A tryptophan sits among the helices and loops that form the binding site on this target, a bacterial methylated-DNA-protein-cysteine methyltransferase-like protein. Around it lie small hydrophobic side chains, histidines and charges of both signs. The binder is a helical miniprotein of 85 residues.

Target sequence: MDEFEAIYALVRTIPAGCVLSYGEVGDRVGARPRTVGRAMAHSAEEDQVPWHRVVGSDGTLRVARHSPVLAAEQRRRLEKEGIVFDSRGRVPISFFW

Starting binder: SLEEIIKRLIEVLKKIDPKADPYLRPFVEEALMYAENYVEDEEQRMLILMLLKAIHIEAKKSPKVSKEAKETFLRLYRAFSKAVQ

Predicted starting complex, target first:
């Protein structure tokens, strides 16, 4: 089985309004956090993998380092699902699944 | 080749009228910035891929993007995705 497919299967189980870190996803499927990030970028749109529910372990939106546009989109999707960001723009620990 | 796919992506992205769909505009502008200044780098390829995915999702919803532009973009997005696997 493709390592990416194992990551996608797990990420699909994250409920709306919850997140996991790249490391938590990786730990559960036996993949490195960097591989989890690659899998999120490569997920096909028609598979509707909720990549927006994968965040940094400190609650940061990792895409913000390089793309304010993608960070804004990830935030919009998470807020639509009921996540409330703290004053520093991080997902509070209470939303981690 | 990846370089040829990027060249064609730039062409189709420039045809998407940013005033016609203000929600698409920031994704298109950022994707053009990375594509026009493309450097062989895994992180840059992943950022482009994520931006193209977001554009595809939002273009599907937009009545202001022609069916031809949607189809051309989808074909190039899939080609790019396959080329960077």

The binder lays helix 3 across target Arg38, Ala41, Trp51 and Leu70, while helix 2 meets the target's Ser67 and Val69. Each candidate is made from, and compared with, the best design so far, called the parent sequence. All structures and effects on binding here come from computation, and none from a laboratory measurement.

## Candidate 1: positions 47 and 53

The binder is altered by p.Leu47Met + p.Lys53Arg, and its predicted grip tightens greatly. Both positions are in helix 3. Met47 rests on target His66, as the leucine did. Arg53 keeps the lysine's hydrogen bonds to target Ser43 and the backbone of Met40 and Ser43, adds one to the Ala41 backbone, and lies against Trp51 instead of Glu45. A flat guanidinium with several donors plausibly suits this spot, though the edits' shares cannot be separated. Both enter the parent sequence.

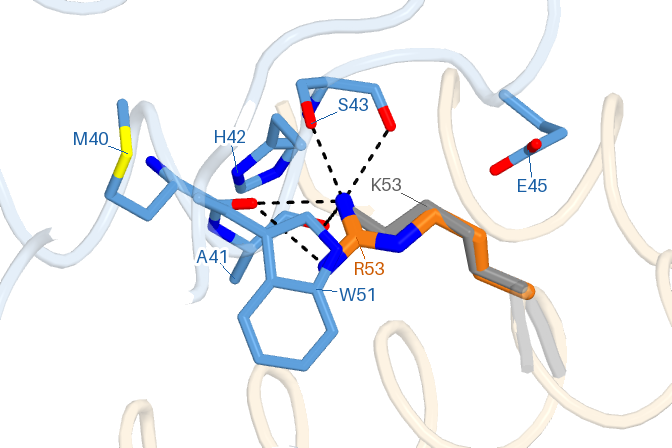
The p.Lys53Arg edit near target Met40, Ala41, Ser43 and Trp51, with the old side chain gray, the new one orange and target residues blue. These views use one predicted model apiece and draw its polar contacts as dashes; a bond that most other predictions lack is treated as absent in the text.

## Candidate 2: position 51

For p.Leu51Phe, predicted affinity is lower than the parent sequence's. The helix 3 leucine sits against target Leu70, but phenylalanine finds no stable partner. The binder shifts, making new contacts through Met50 and Arg53 while helix 2 gives up some with target Ser67, Val69 and Glu73. The rigid ring probably fits poorly here.

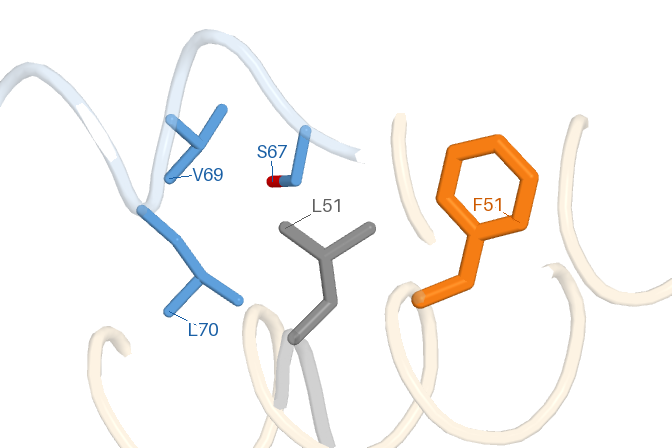
The p.Leu51Phe edit beside target Ser67, Val69 and Leu70.

## Candidate 3: positions 30 and 42

Once p.Glu30Ile + p.Glu42Tyr is made, the binder is expected to hold far more loosely. Glu30, in helix 2, hydrogen-bonds to target Ser67 and the Val69 backbone, which isoleucine cannot do. Glu42, in helix 3, forms salt bridges with target Arg34 and Arg38, which tyrosine only grazes. The pose moves, and either loss could be responsible.

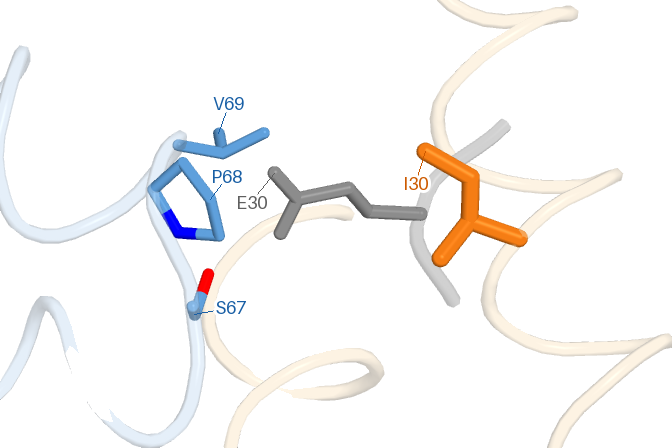
The p.Glu30Ile edit beside target Ser67, Pro68 and Val69.

## Candidate 4: positions 51 and 78

From what the model says, p.Leu51Glu + p.Arg78Tyr likely weakens binding greatly. No reliable complex emerges, so only the parent's contacts can guide us. The pair puts a charge where leucine met target Leu70 and removes the partner of target Glu46 from a helix 4 salt bridge.

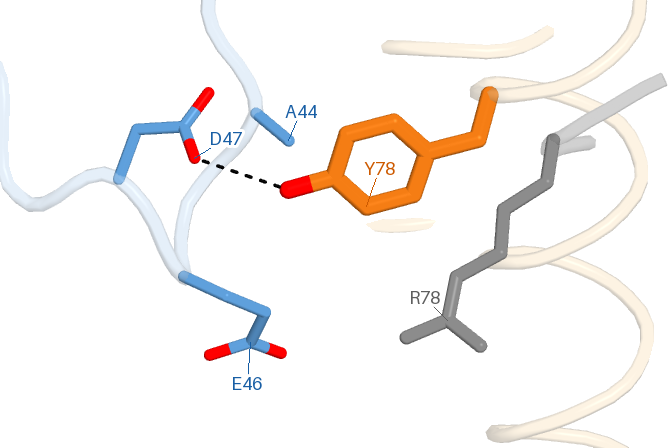
The p.Arg78Tyr edit near target Ala44, Glu46 and Asp47.

## Candidate 5: positions 57 and 77

With p.Ile57Met + p.Tyr77Leu, the predicted grip loosens sharply, and the binder's placement becomes uncertain. In the parent, Ile57 of helix 3 leans on target Glu45, and Tyr77 of helix 4 just brushes Ser43. Such modest contacts do not explain so large a loss.

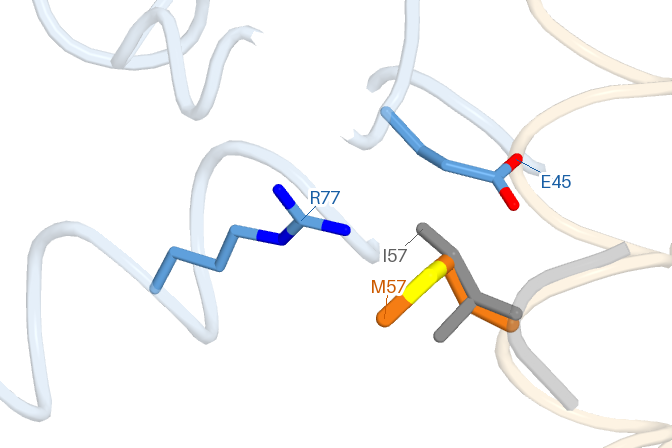
The p.Ile57Met edit near target Glu45 and Arg77.

## Candidate 6: positions 30 and 77

Variant p.Glu30Gly + p.Tyr77Leu has much lower predicted affinity. Neither new residue keeps hold of the target, and the binder slides, losing helix 2 contacts with target His66, Val69 and Glu73. Glycine removes Glu30's hydrogen bonds and may destabilize the helix, but Leu77 could also contribute.

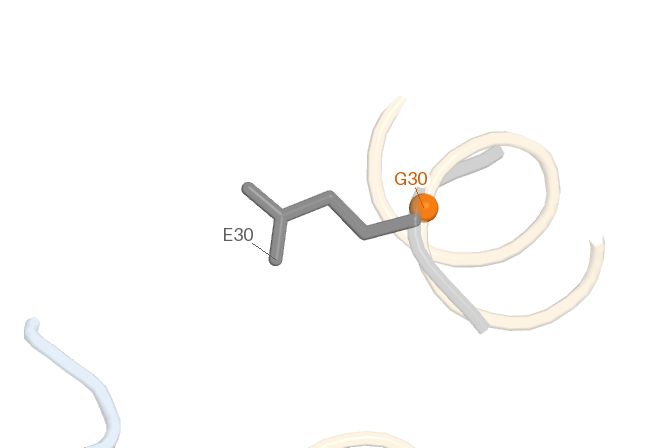
The p.Glu30Gly edit, with the old binder laid onto the new pose and no target residue near enough to draw.

## Candidate 7: positions 42 and 51

After p.Glu42Gln + p.Leu51Met, the binder should grip far more weakly, according to a model that cannot place it with confidence. Both edits look conservative. However, glutamine lacks the charge that paired with target Arg34 and Arg38, and flexible methionine may not reproduce leucine's fit against target Leu70.

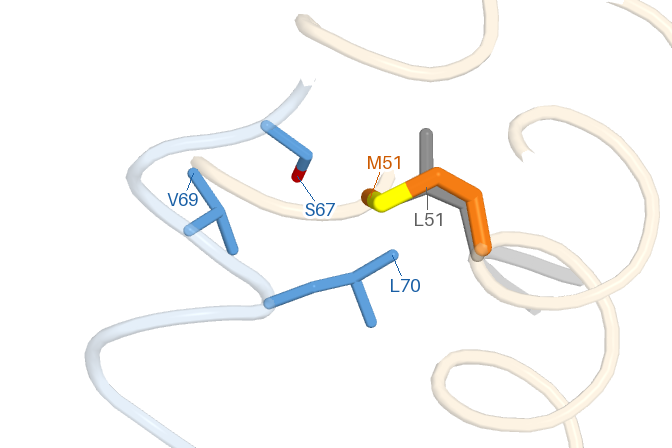
The p.Leu51Met edit beside target Ser67, Val69 and Leu70.

## Candidate 8: position 30

The model suggests that p.Glu30Asp greatly diminishes binding. Aspartate still hydrogen-bonds to target Ser67 and touches Val69, but loses the packing on Ser67 and the bond to the Val69 backbone. Binder Glu58 also comes close to the like charge of target Glu73. Since this edit stands alone and preserves charge, glutamate's extra reach, or its greater comfort in a helix, seems to matter.

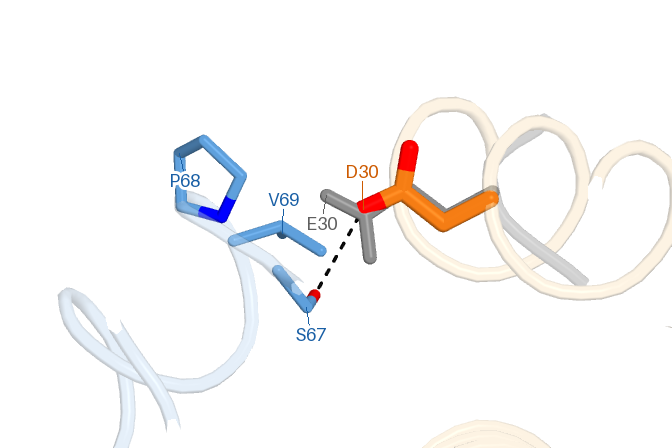
The p.Glu30Asp edit beside target Ser67, Pro68 and Val69.

## Candidate 9: positions 30 and 49

The binder receives p.Glu30Arg + p.Leu49Lys, and its computed hold slackens greatly, leaving no dependable pose. Arginine puts a bulky donor where glutamate accepted hydrogen bonds from the target. Lysine brings charge to a helix 3 position that covered target Ala41 and His42. Either could disrupt the interface.

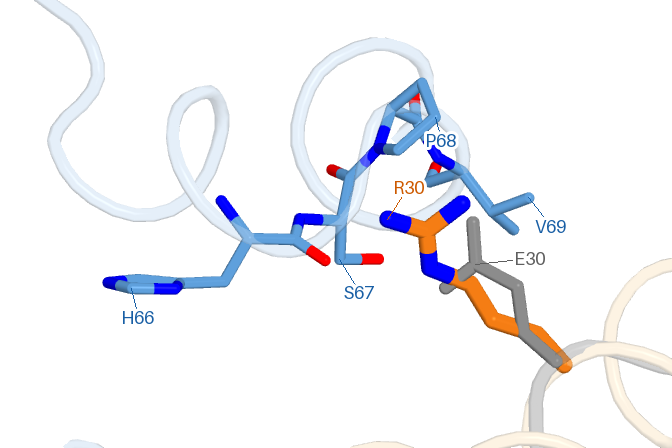
The p.Glu30Arg edit near target His66, Ser67 and Val69, with the variant laid onto the earlier design's pose.

## Candidate 10: positions 46 and 53

For p.Met46Tyr + p.Arg53Trp, modelled affinity is far lower, and no convincing arrangement is found. Met46, in helix 3, lay against target Arg38 and Ala41, where a ring may be too bulky. Tryptophan at 53 cannot supply arginine's fan of hydrogen bonds to the target backbone.

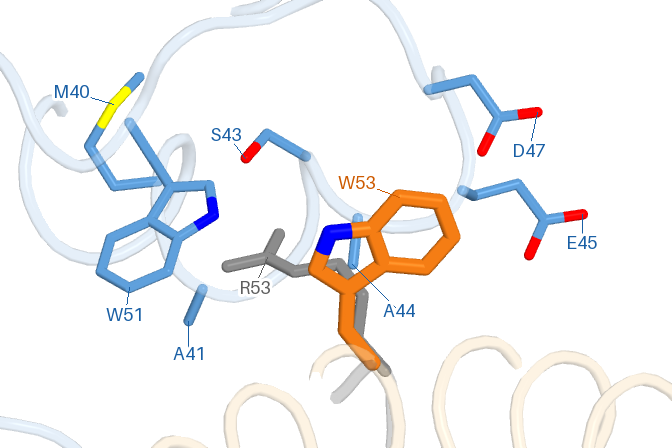
The p.Arg53Trp edit near target Met40, Ala41, Ser43 and Trp51.

## Candidate 11: positions 46 and 53

Once p.Met46Asp + p.Arg53Lys is made, the binder is predicted to hold more loosely. Asp46 still touches target Ala41 and gains a hydrogen bond to His42, but leaves Arg38. Lys53 returns to target Glu45, giving up Trp51 and the Ala41 backbone. This fits a preference for arginine, although the second edit prevents a clean test.

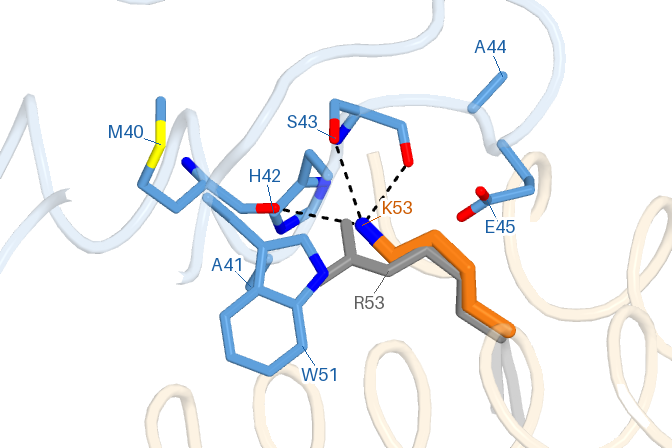
The p.Arg53Lys edit near target Ala41, Ser43, Glu45 and Trp51.

## Candidate 12: positions 30 and 49

By the model's account, p.Glu30Asp + p.Leu49Gln likely reduces binding greatly, and the complex is too uncertain to read. Asp30 alone already causes a large predicted loss, so we learn little about putting polar glutamine against target Ala41 and His42.

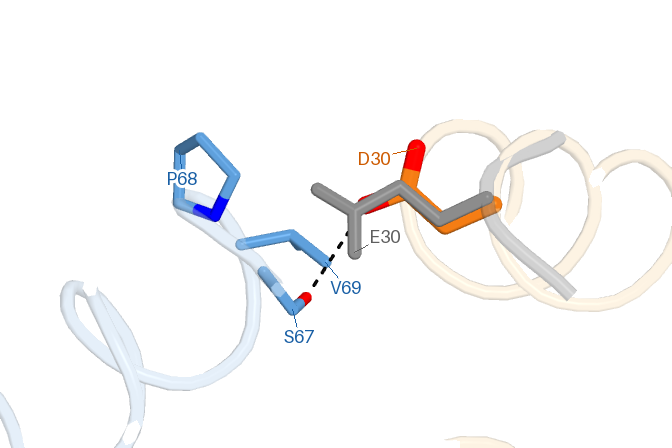
The p.Glu30Asp edit near target Ser67, Pro68 and Val69.

## Candidate 13: positions 23 and 81

The binder is changed by p.Tyr23Lys + p.Ser81Lys, and its predicted grip tightens. Loop residue Tyr23 met target Glu73 and Arg76 in the starting design, but has no lasting contact in the parent, and neither does its replacement. In helix 4, Ser81 hardly reached target His42, whereas Lys81 hydrogen-bonds to its backbone. Binder Arg53 also settles against target Ala44. Lysine's reach at 81 is a plausible but untested explanation, and both edits are carried forward.

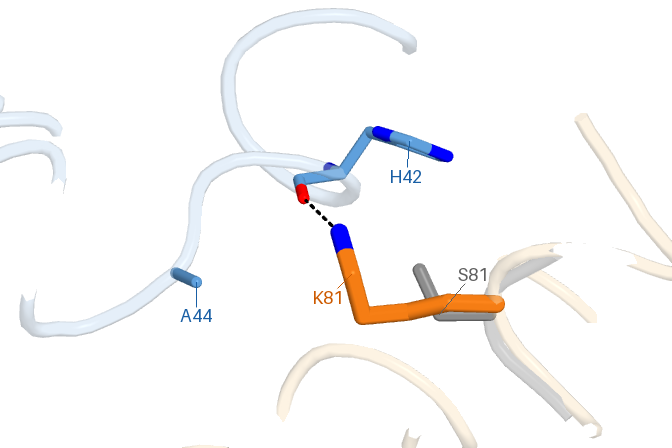
The p.Ser81Lys edit beside target His42 and Ala44.

## Candidate 14: positions 27 and 30

Variant p.Phe27Gly + p.Glu30Ile falls far below the new parent sequence in predicted affinity and has no trustworthy pose. Phe27 covered target Val69 and Glu73, and Glu30 bonded to Ser67. Removing both the ring and the carboxylate probably leaves helix 2 little to hold with.

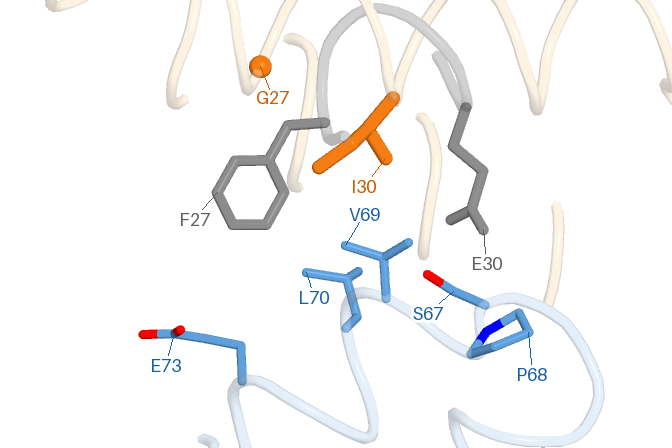
The p.Phe27Gly + p.Glu30Ile edits near target Ser67, Val69 and Glu73.

## Candidate 15: positions 77 and 81

With p.Tyr77Met + p.Lys81Glu in place, a much looser grip is expected, and the model settles on no clear complex. Glutamate cannot donate lysine's hydrogen bond to the target His42 backbone. Tyr77 only skims target Ser43 and Ala44, so any role it has may lie in supporting the binder's fold.

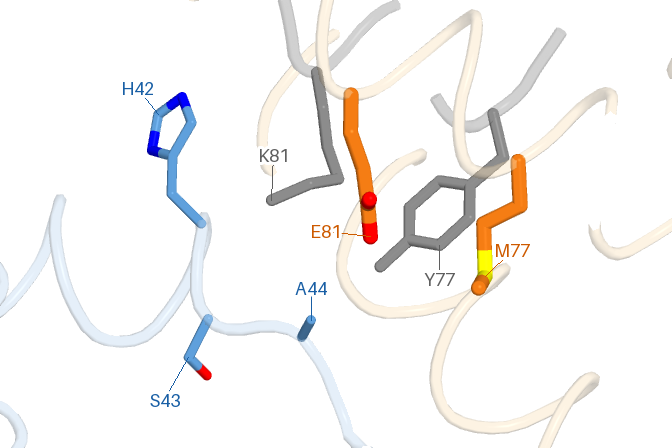
The p.Tyr77Met + p.Lys81Glu edits near target His42, Ser43 and Ala44.

## Candidate 16: positions 47 and 56

The model indicates that p.Met47Gln + p.His56Asn likely weakens binding a great deal. Gln47 still rests on target His66, while Asn56, in helix 3, loses only a faint touch on target Glu45 and Glu46. A more polar surface at 47 may be costly, but the contacts leave the size of the drop unexplained.

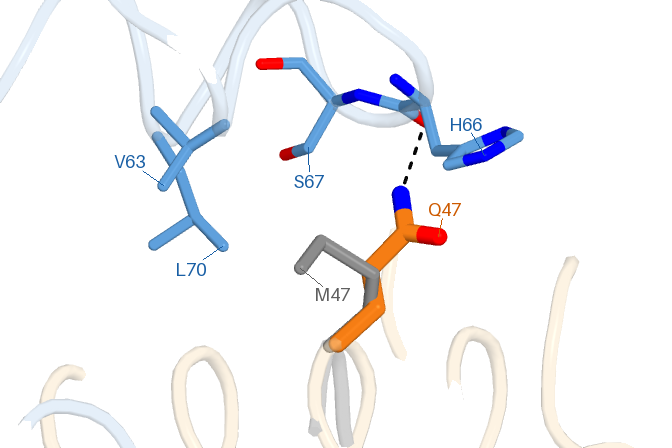
The p.Met47Gln edit near target Val63, His66 and Leu70.

## Candidate 17: positions 34 and 43

The binder takes on p.Tyr34His + p.Glu43Met, and its predicted grip stays about as it was. Tyr34 in helix 2 hydrogen-bonded to the target His66 backbone, and Glu43 in helix 3 to its side chain. Now His34 scarcely reaches that residue, and Met43 packs against it. Binder Glu30 regains its bond to the target Val69 backbone, so gains and losses may cancel. The parent sequence stays.

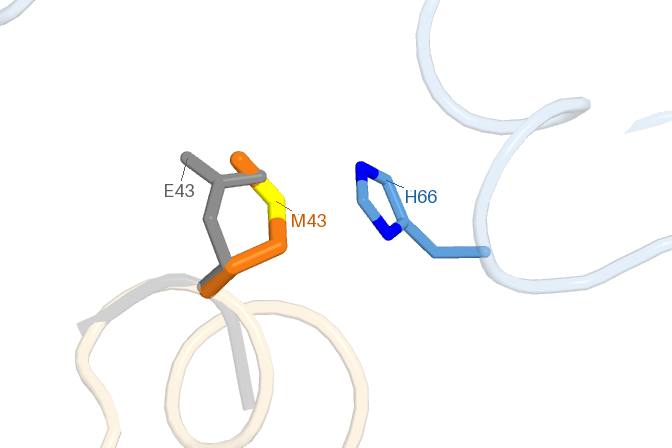
The p.Glu43Met edit beside target His66.

## Candidate 18: position 54

For p.Ala54Glu, predicted affinity is higher than the parent's. The helix 3 alanine had no steady partner, whereas glutamate reaches target Arg77 and forms a salt bridge. It also approaches target Glu73, but the attraction apparently outweighs that repulsion. The edit joins the parent sequence.

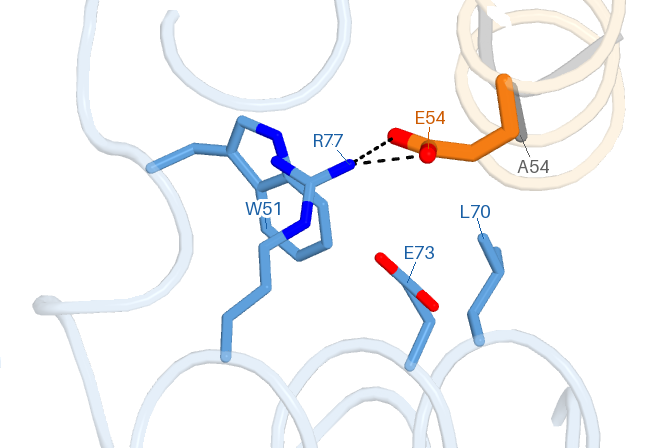
The p.Ala54Glu edit near target Leu70, Glu73 and Arg77.

## Candidate 19: positions 38 and 78

Once p.Tyr38Gly + p.Arg78Lys is made, the binder is expected to hold about as tightly as the parent. Binder loop position 38 has no consistent target contact with either residue. Arg78 by now only grazes target Glu46, so lysine has little to lose in letting go. Neither edit is kept.

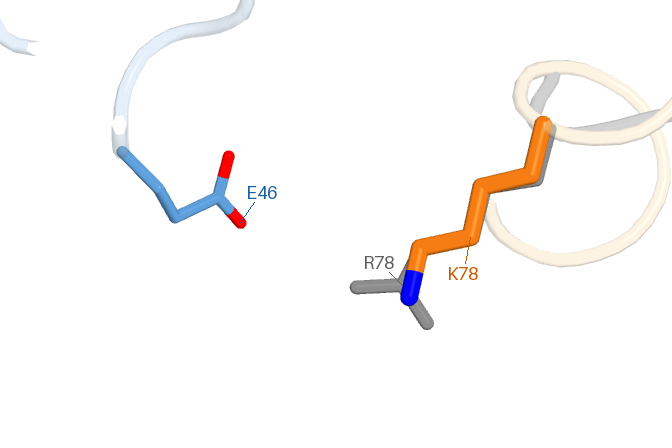
The p.Arg78Lys edit near target Glu46.

## What the target asks of a binder

The best design is candidate 18, carrying p.Tyr23Lys + p.Leu47Met + p.Lys53Arg + p.Ala54Glu + p.Ser81Lys. Its interface is modelled with confidence, and its predicted binding is far stronger than the starting binder's.

Final binder: SLEEIIKRLIEVLKKIDPKADPKLRPFVEEALMYAENYVEDEEQRMMILMLLREIHIEAKKSPKVSKEAKETFLRLYRAFKKAVQ

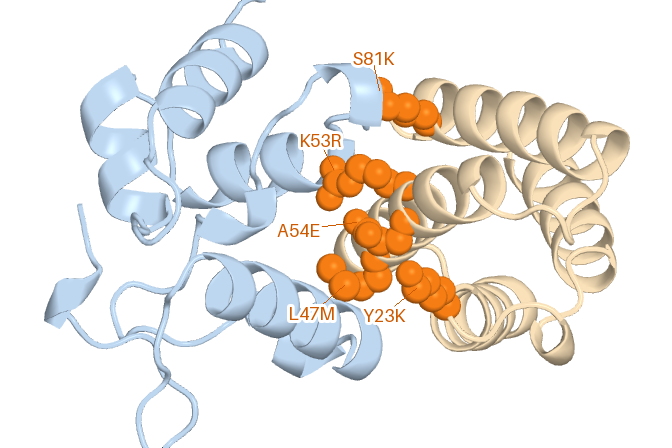
The final complex, with the target pale blue, the binder pale orange and side chains that differ from the start as orange spheres.

The predictions favor a hydrophobic face on helix 3. Binder Met46 and Leu49 cover target Ala41, Met47 meets His66, Met50 reaches Trp51, Val63 and Leu70, and Leu51 fits against Leu70. On helix 2, binder Pro26 and Phe27 cover target Val69.

Around that core, they favor long polar side chains: binder Glu30 for target Ser67, Arg53 for the backbone around Met40 and Ser43, and Lys81 for His42. Complementary charges complete the rim, with binder Glu42 facing target Arg34 and Arg38, Glu54 facing Arg77, and Lys60 facing Glu45.

The clearest things to avoid, each predicted from a single edit, are shortening binder Glu30 and placing phenylalanine at 51. Paired edits also argue, less directly, against putting charges or large rings in the hydrophobic face, neutralizing Glu42, or replacing Arg53, Tyr77 or Lys81. Binder positions 34, 38, 43 and 78 appear more forgiving, at least in the combinations tried.